Mutations in a minibinder designed against a Paenibacillus DUF7669 domain-containing protein

Target sequence: MKSTCRDELLHATRSIVKAKGENRFTPKEAVEYMQRNNTNYAESTIRTHIVSKCCANVNRHHVKVFNDYERIGDGYYKVINL

Starting binder sequence: QSFKALDSGEPFLVTEKDRHEWYKILDKEKASEKVKSLVDDIVFAIMSNGGYVLPKESKKILKKADKLSKKDKKIFKKVQKAIDEAYEKWKKEQ

Predicted starting complex, target first:
Amino acid sequence: MKSTCRDELLHATRSIVKAKGENRFTPKEAVEYMQRNNTNYAESTIRTHIVSKCCANVNRHHVKVFNDYERIGDGYYKVINL
Amino acid sequence: QSFKALDSGEPFLVTEKDRHEWYKILDKEKASEKVKSLVDDIVFAIMSNGGYVLPKESKKILKKADKLSKKDKKIFKKVQKAIDEAYEKWKKEQ
Repeated sequence: MKSTCRDELLHATRSIVKAKGENRFTPKEAVEYMQRNNTNYAESTIRTHIVSKCCANVNRHHVKVFNDYERIGDGYYKVINL
Repeated sequence: QSFKALDSGEPFLVTEKDRHEWYKILDKEKASEKVKSLVDDIVFAIMSNGGYVLPKESKKILKKADKLSKKDKKIFKKVQKAIDEAYEKWKKEQ
């Protein structure tokens, strides 16, 4: 079964926050992690997933939202379900 | 200086295609992380309140934009134009 951008991103962000020992990450960190691991997804796709599609703080009246991340300010996000 | 999409007082229902196109400009221009992060902030601000950007969020974004380097400001203006064009197109279709 092929993984989605959402699934690959969840693996990346969980790995990042575990390695840091703190539950927060930036879009840059996620992009860099996925690029190091030879992702087929463009940076634009990764950033739009973090900032909107998979961000719980985005108003549900926009495009469908997954509740993977929460924006906690200053360009930082946390992973809701570790 | 004017950023219609942030100051309109009207909802703007941005599409995934629009957002993707804005980031494509950043890639083409080889934008710095500061500009990319600023666009992340703009996308969140537009989408977090049903398309209506709160004045506090608009002011914070514009303050960050004012601190950009000369090169980054040129790139940001290109993205700002694309965002406002998407806003005007959306408004016209309503």

The site on the target comprised a helical surface, including Glu43, Arg47, Thr48, Val51 and Ser52, a loop running from Cys55 to Val63, and Arg71 on a strand. The 94-residue binder met it mainly with its second and third helices. Nothing was tested at the bench: all structures and effects on binding were computed. Each trial mutated the best binder so far, termed the template, and was compared with it.

1. Leu13Glu replaced a loop leucine that packed against target His62. With it introduced, predicted affinity rose, and the variant became the template. Glu13 only grazed target His61 and His62, but an acid may have been better suited to a loop that also carried Arg60.

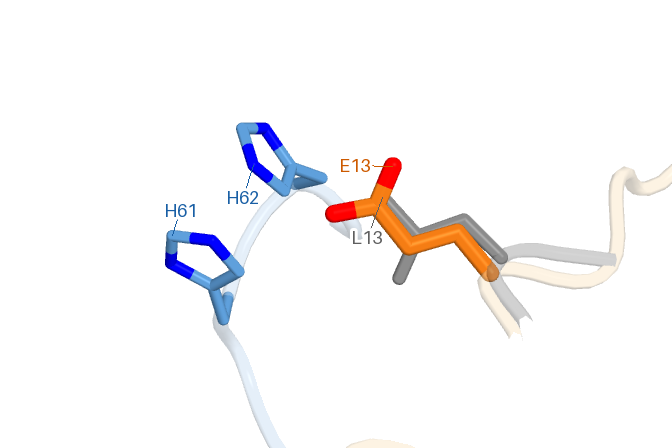
Leu13Glu beside target His61 and His62, with the old side chain in gray, the new in orange and target residues in blue. Each close-up shows one of several predicted models, with close polar atoms joined by dashes; the text counts only contacts that most of the models share.

2. Asp40Met altered a third-helix residue that formed a salt bridge with target Arg47 and lay against Val51. Taken on its own, it appeared to disfavor predicted binding strongly. No reliable complex emerged, plausibly because methionine could not pair with the arginine's charge.

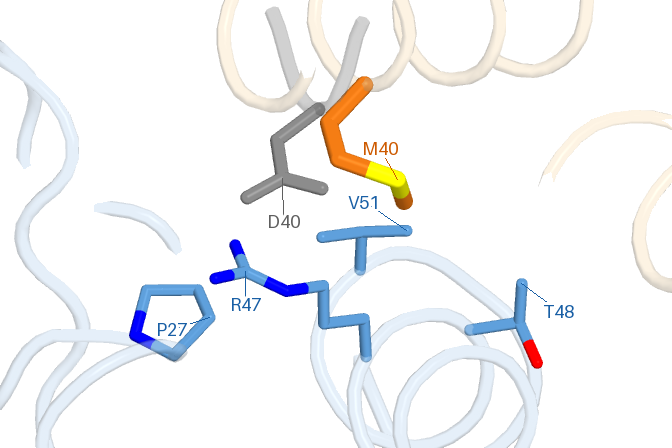
Asp40Met with target Pro27, Arg47, Thr48 and Val51.

3. Arg19Asn + Phe44Asp changed a second-helix arginine hydrogen-bonded to target Ser52 and a third-helix ring resting on target Cys55, Asn57 and Arg71. The variant was expected to bind far more weakly than the template, and could not be docked with confidence. Shortening the arginine or exchanging the ring for a small acid could each have been responsible.

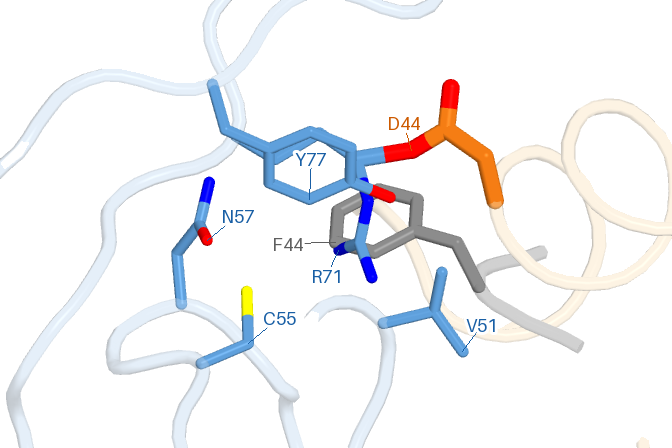
Phe44Asp with target Val51, Cys55, Asn57, Arg71 and Tyr77.

4. Glu13Met + Asp40Phe replaced the acids that brushed target His61 and His62 and paired with target Arg47, respectively. With both introduced, computed affinity fell sharply, and the binding mode became uncertain. Losing the Arg47 salt bridge was a likely cause, although the mutations were not separated here.

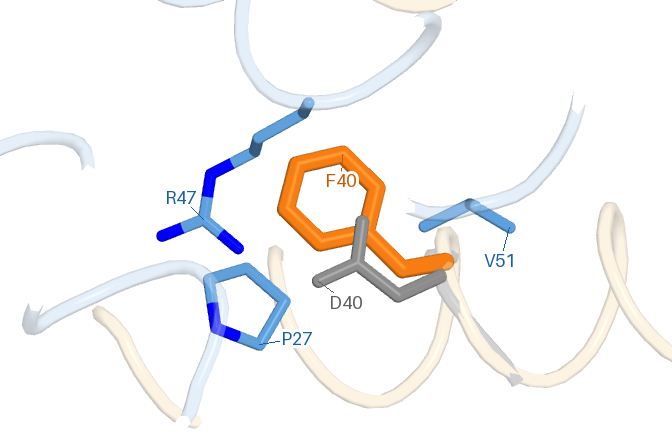
Asp40Phe, laid onto the template's pose, with target Pro27, Arg47 and Val51.

5. Asp41Leu changed the third-helix aspartate that formed a salt bridge with target Arg71. Alone, it appeared to disfavor binding in the model. Leu41 scarcely reached the arginine, so a charge pair was seemingly surrendered for little packing. Binder His20 also lost contact with target Thr48, while Phe44 gained one with target Val58.

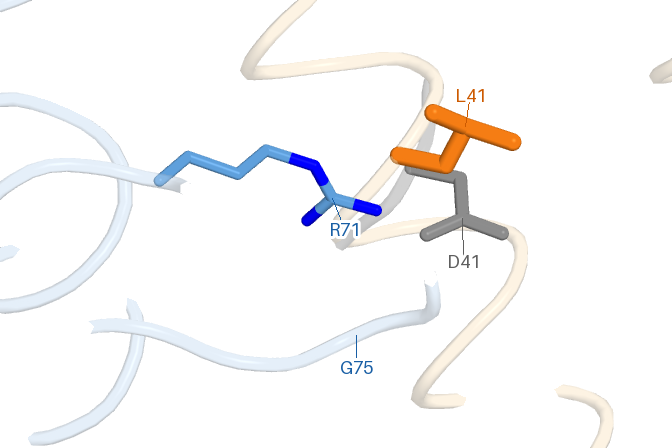
Asp41Leu with target Arg71 and Gly75.

6. Phe44Trp enlarged the ring lying on target Cys55, Asn57 and Arg71. The variant was predicted to bind on par with the template, which was retained. Trp44 kept Asn57 and Arg71 and exchanged Cys55 for Val51, while binder Arg19 lost its hydrogen bond to target Ser52. The patch apparently accepted either ring.

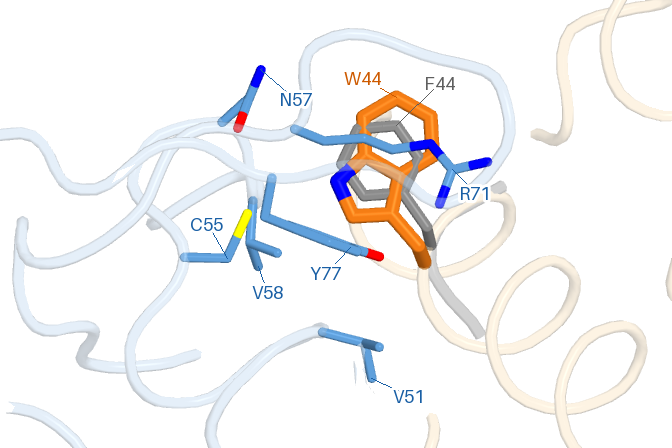
Phe44Trp with target Val51, Cys55, Asn57, Val58, Arg71 and Tyr77.

7. Asp27Met + Tyr52Glu replaced a second-helix acid close to the like-charged target Glu43 and a loop tyrosine without persistent target contact. With the pair introduced, modelled affinity rose, and both were carried forward. Met27 packed against Glu43, whereas binder Glu52 remained out of steady contact. Relief of repulsion was an attractive explanation, but neither mutation was tested alone.

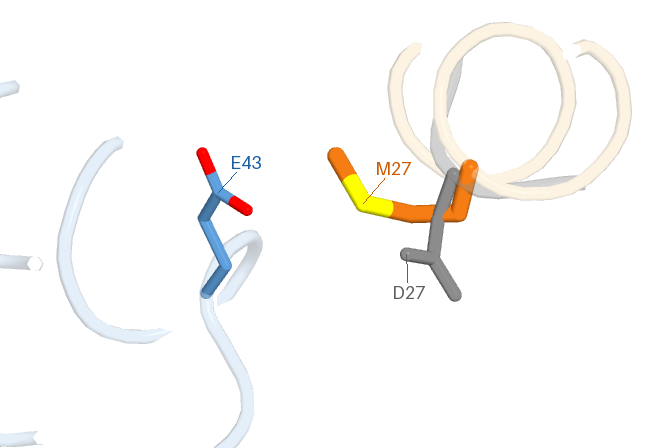
Asp27Met beside target Glu43.

8. Asp40Thr altered the aspartate that lay against target Arg47 and Val51 and paired with the arginine. By itself, it appeared highly unfavorable to predicted binding, leaving no dependable pose. A small polar side chain was presumably no substitute for the negative charge.

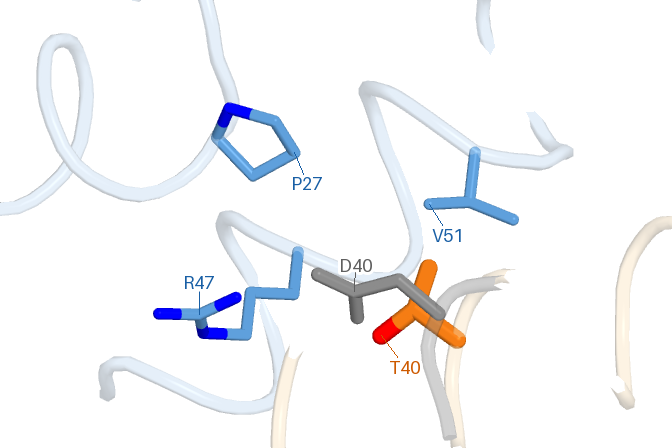
Asp40Thr, laid onto the template's pose, with target Pro27, Arg47 and Val51.

9. Ser37Asp + Asp41Glu changed a third-helix serine that skimmed target Arg47 and the aspartate paired with target Arg71. The variant was expected to bind more weakly than the template. Asp37 formed a salt bridge with Arg47, but Glu41 made only marginal contact with Arg71, and binder Lys60 lost its salt bridge to target Asp74. These losses seemed to outweigh the gain.

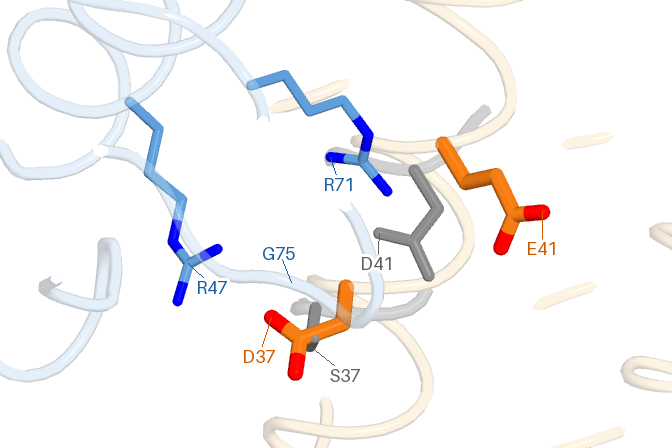
Ser37Asp + Asp41Glu with target Arg47, Arg71 and Gly75.

10. Glu13Tyr replaced the loop glutamate, which by then lightly touched target Arg60. With it introduced, predicted affinity dropped steeply. Tyr13 found no lasting contact, the binder shifted, and the backbone hydrogen bonds linking binder Phe12 and Ile46 to Arg60 disappeared. A bulky, uncharged ring may have unsettled the fit around this arginine.

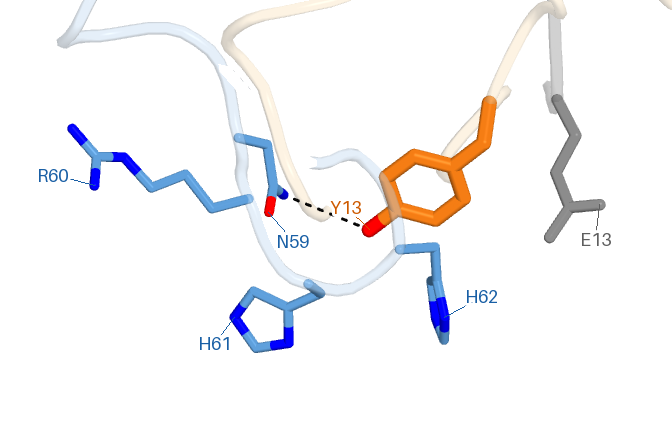
Glu13Tyr with target Asn59, Arg60, His61 and His62.

11. Asp41Glu, now alone, lengthened the acid paired with target Arg71 by one methylene. It appeared to disfavor computed binding severely, and no trustworthy complex resulted. Since charge was conserved, the salt bridge probably depended on aspartate's geometry. The milder loss in trial 9 suggested that Ser37Asp had partly compensated.

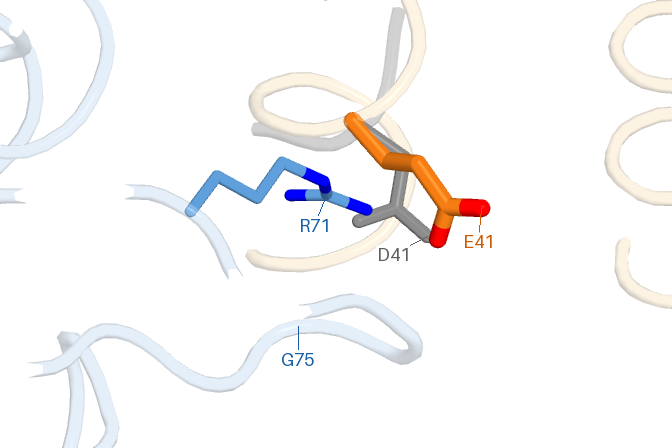
Asp41Glu, laid onto the template's pose, with target Arg71 and Gly75.

12. Asp41Ser placed a small hydroxyl side chain at the same Arg71-facing position. The variant was predicted to bind much more weakly than the template, and its placement was uncertain. Serine presumably had neither the charge nor the surface to hold the arginine.

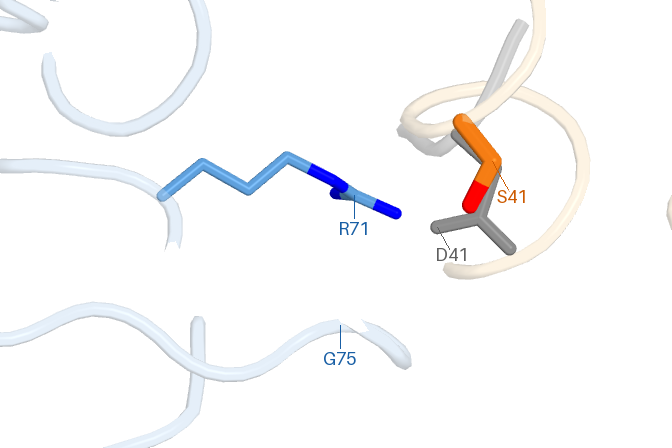
Asp41Ser, laid onto the template's pose, with target Arg71 and Gly75.

13. Asp40Phe, this time unaccompanied, replaced the acid contacting target Arg47 and Val51. With it introduced, modelled affinity fell greatly, again without a credible pose. This mutation could thus account for trial 4, leaving the effect of Glu13Met unknown. An aromatic ring apparently could not replace this salt bridge either.

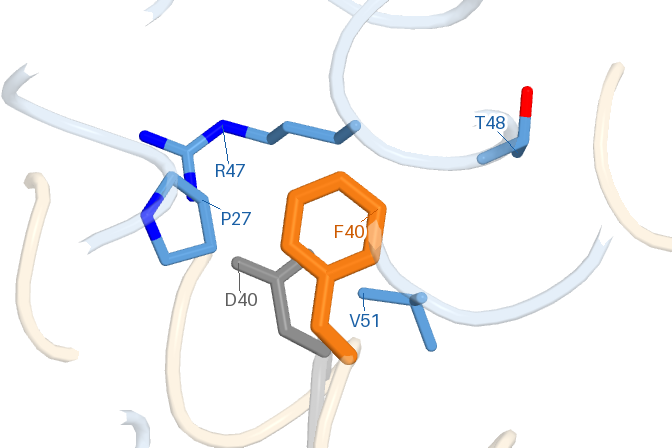
Asp40Phe, laid onto the template's pose, with target Pro27, Arg47, Thr48 and Val51.

14. Val14Pro changed a loop valine in glancing contact with target Arg60. Taken on its own, it appeared to favor predicted binding, and the variant became the template. Pro14 touched Arg60 just as lightly, but binder Glu13 now packed against that arginine and formed a salt bridge with it, and Glu16 paired with target Lys53. Proline's restricted backbone may have held these neighboring acids in position.

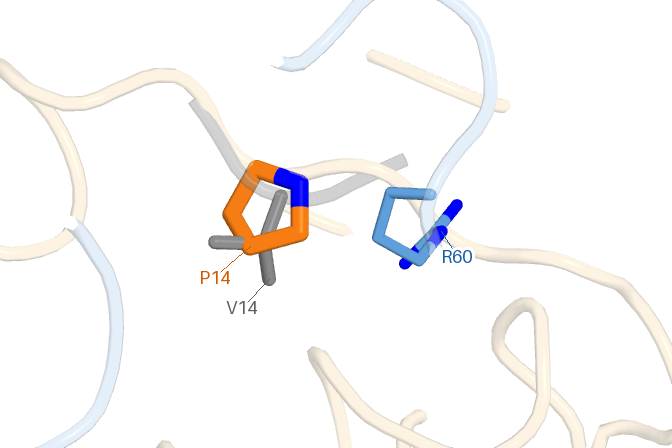
Val14Pro beside target Arg60.

15. Asp41Trp exchanged the salt-bridge partner of target Arg71 for a large aromatic residue. The variant was expected to bind about as well as the template and was not adopted. Trp41 packed against Arg71, where its broad ring, perhaps through a cation–π interaction, seemed to repay the lost charge pair as leucine had not.

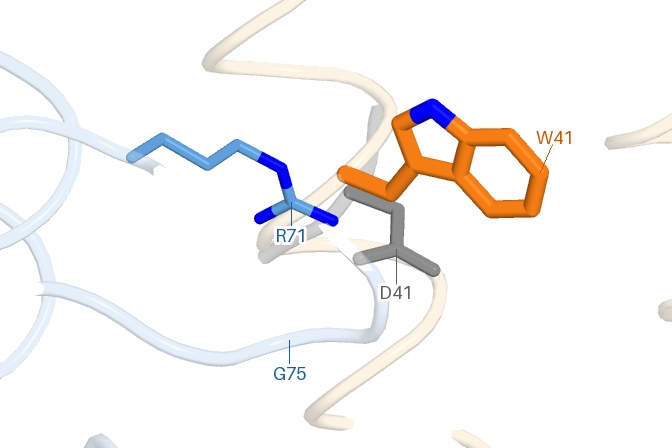
Asp41Trp with target Arg71 and Gly75.

16. Glu33Asp + Ile46Ala shortened two third-helix residues. Glu33 had touched target Lys28 and paired with Arg47, close to the like-charged Glu43, while Ile46 had a backbone hydrogen bond with target Arg60. With both introduced, computed affinity fell. Ala46 kept that bond, but Asp33 switched its salt bridge to Lys28 and lay near target Glu32. Binder Glu16 and Arg19 lost their links to target Lys53 and Ser52, although His20 gained a hydrogen bond to target Ser44. Shorter reach at position 33 may have contributed, but neither mutation was isolated.

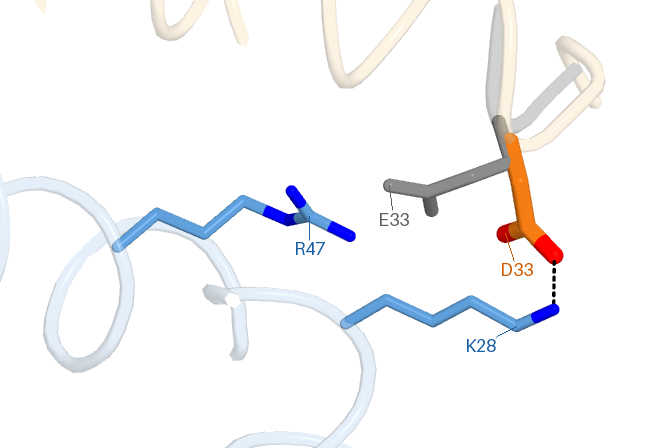
Glu33Asp with target Lys28 and Arg47.

17. Gly51Gln added a side chain to a loop position that barely met target Asn59 and Arg60. Alone, it appeared binding-neutral in the model, and the template stood. Gln51 made no sustained target contact, and binder Glu13 lost its salt bridge to Arg60. The contacts did not explain why that loss was tolerated.

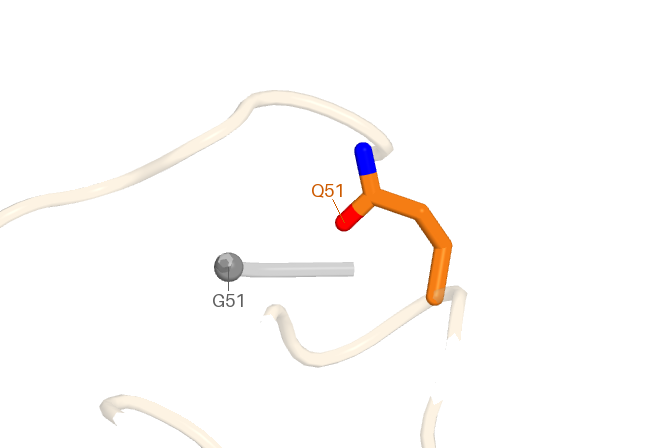
Gly51Gln, with the old binder laid onto the new pose and no target residue close enough to be drawn.

18. Pro14Ser replaced the loop proline at the edge of target Arg60. The variant was predicted to bind more weakly than the template. Ser14 had no steady contact, binder Pro11 and Ile46 lost their backbone hydrogen bonds with Arg60, and Arg19 released target Ser52. This supported the inference that proline helped by stiffening the loop.

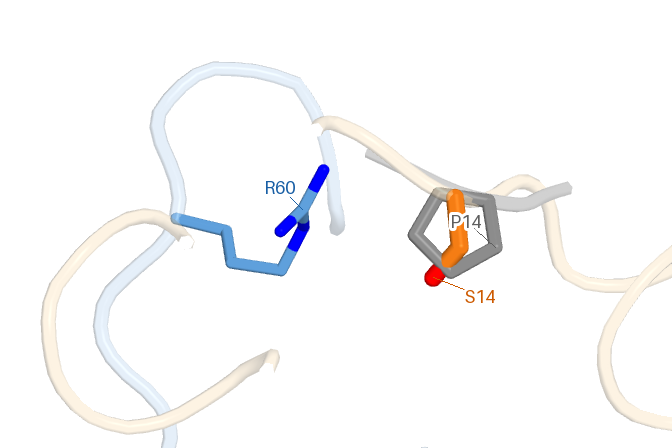
Pro14Ser beside target Arg60.

19. Phe44Trp was tried on the updated template, where the phenylalanine still covered target Cys55, Asn57 and Arg71. With it introduced, modelled affinity held steady, and it was not retained. Trp44 again traded Cys55 for Val51, while binder Asp40 gained packing on target Arg47 and Glu16 lost target Lys53. The larger ring seemed only to redistribute contacts.

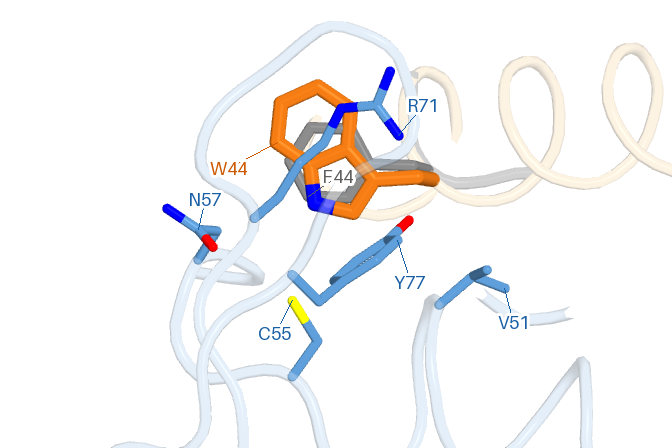
Phe44Trp with target Val51, Cys55, Asn57, Arg71 and Tyr77.

The best design overall came from trial 14 and carried Leu13Glu + Val14Pro + Asp27Met + Tyr52Glu. It was predicted to bind far better than the starting binder, through a confidently modelled interface.

Final binder sequence: QSFKALDSGEPFEPTEKDRHEWYKILMKEKASEKVKSLVDDIVFAIMSNGGEVLPKESKKILKKADKLSKKDKKIFKKVQKAIDEAYEKWKKEQ

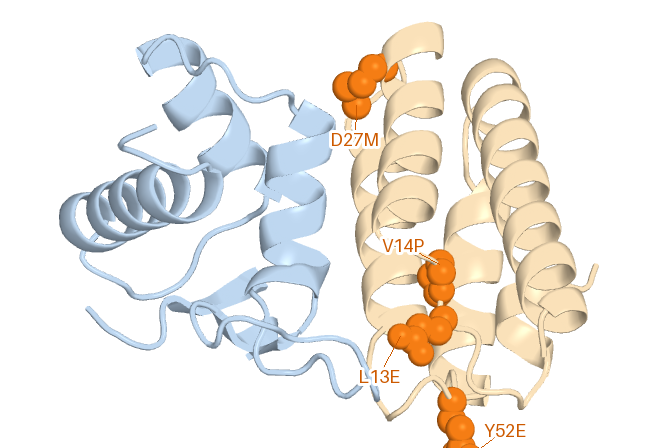
The final complex, with the target in pale blue, the binder in pale orange and side chains differing from the start as orange spheres.

The predictions favored a binder that engaged three target arginines. Arg47 called for aspartate at binder position 40, supported by Glu33; methionine, threonine and phenylalanine at 40 were all heavily penalized. Arg71 was served by aspartate or, equally, tryptophan at 41, but not by glutamate, leucine or serine. Arg60 was held by backbone hydrogen bonds and by glutamate at 13, with proline preferred to valine or serine at 14; tyrosine at 13 was to be avoided.

Around these anchors, the models accepted either phenylalanine or tryptophan at 44, over target Asn57 and Arg71. They favored methionine over an acid at 27, beside target Glu43, though only as tested alongside Tyr52Glu. Binder Tyr23, Val43 and Met47 supplied packing, and Lys36 paired with target Glu43, but these were never varied. Even substitutions that conserved charge could be costly, so the predictions favored matching side-chain length as well as charge to this target.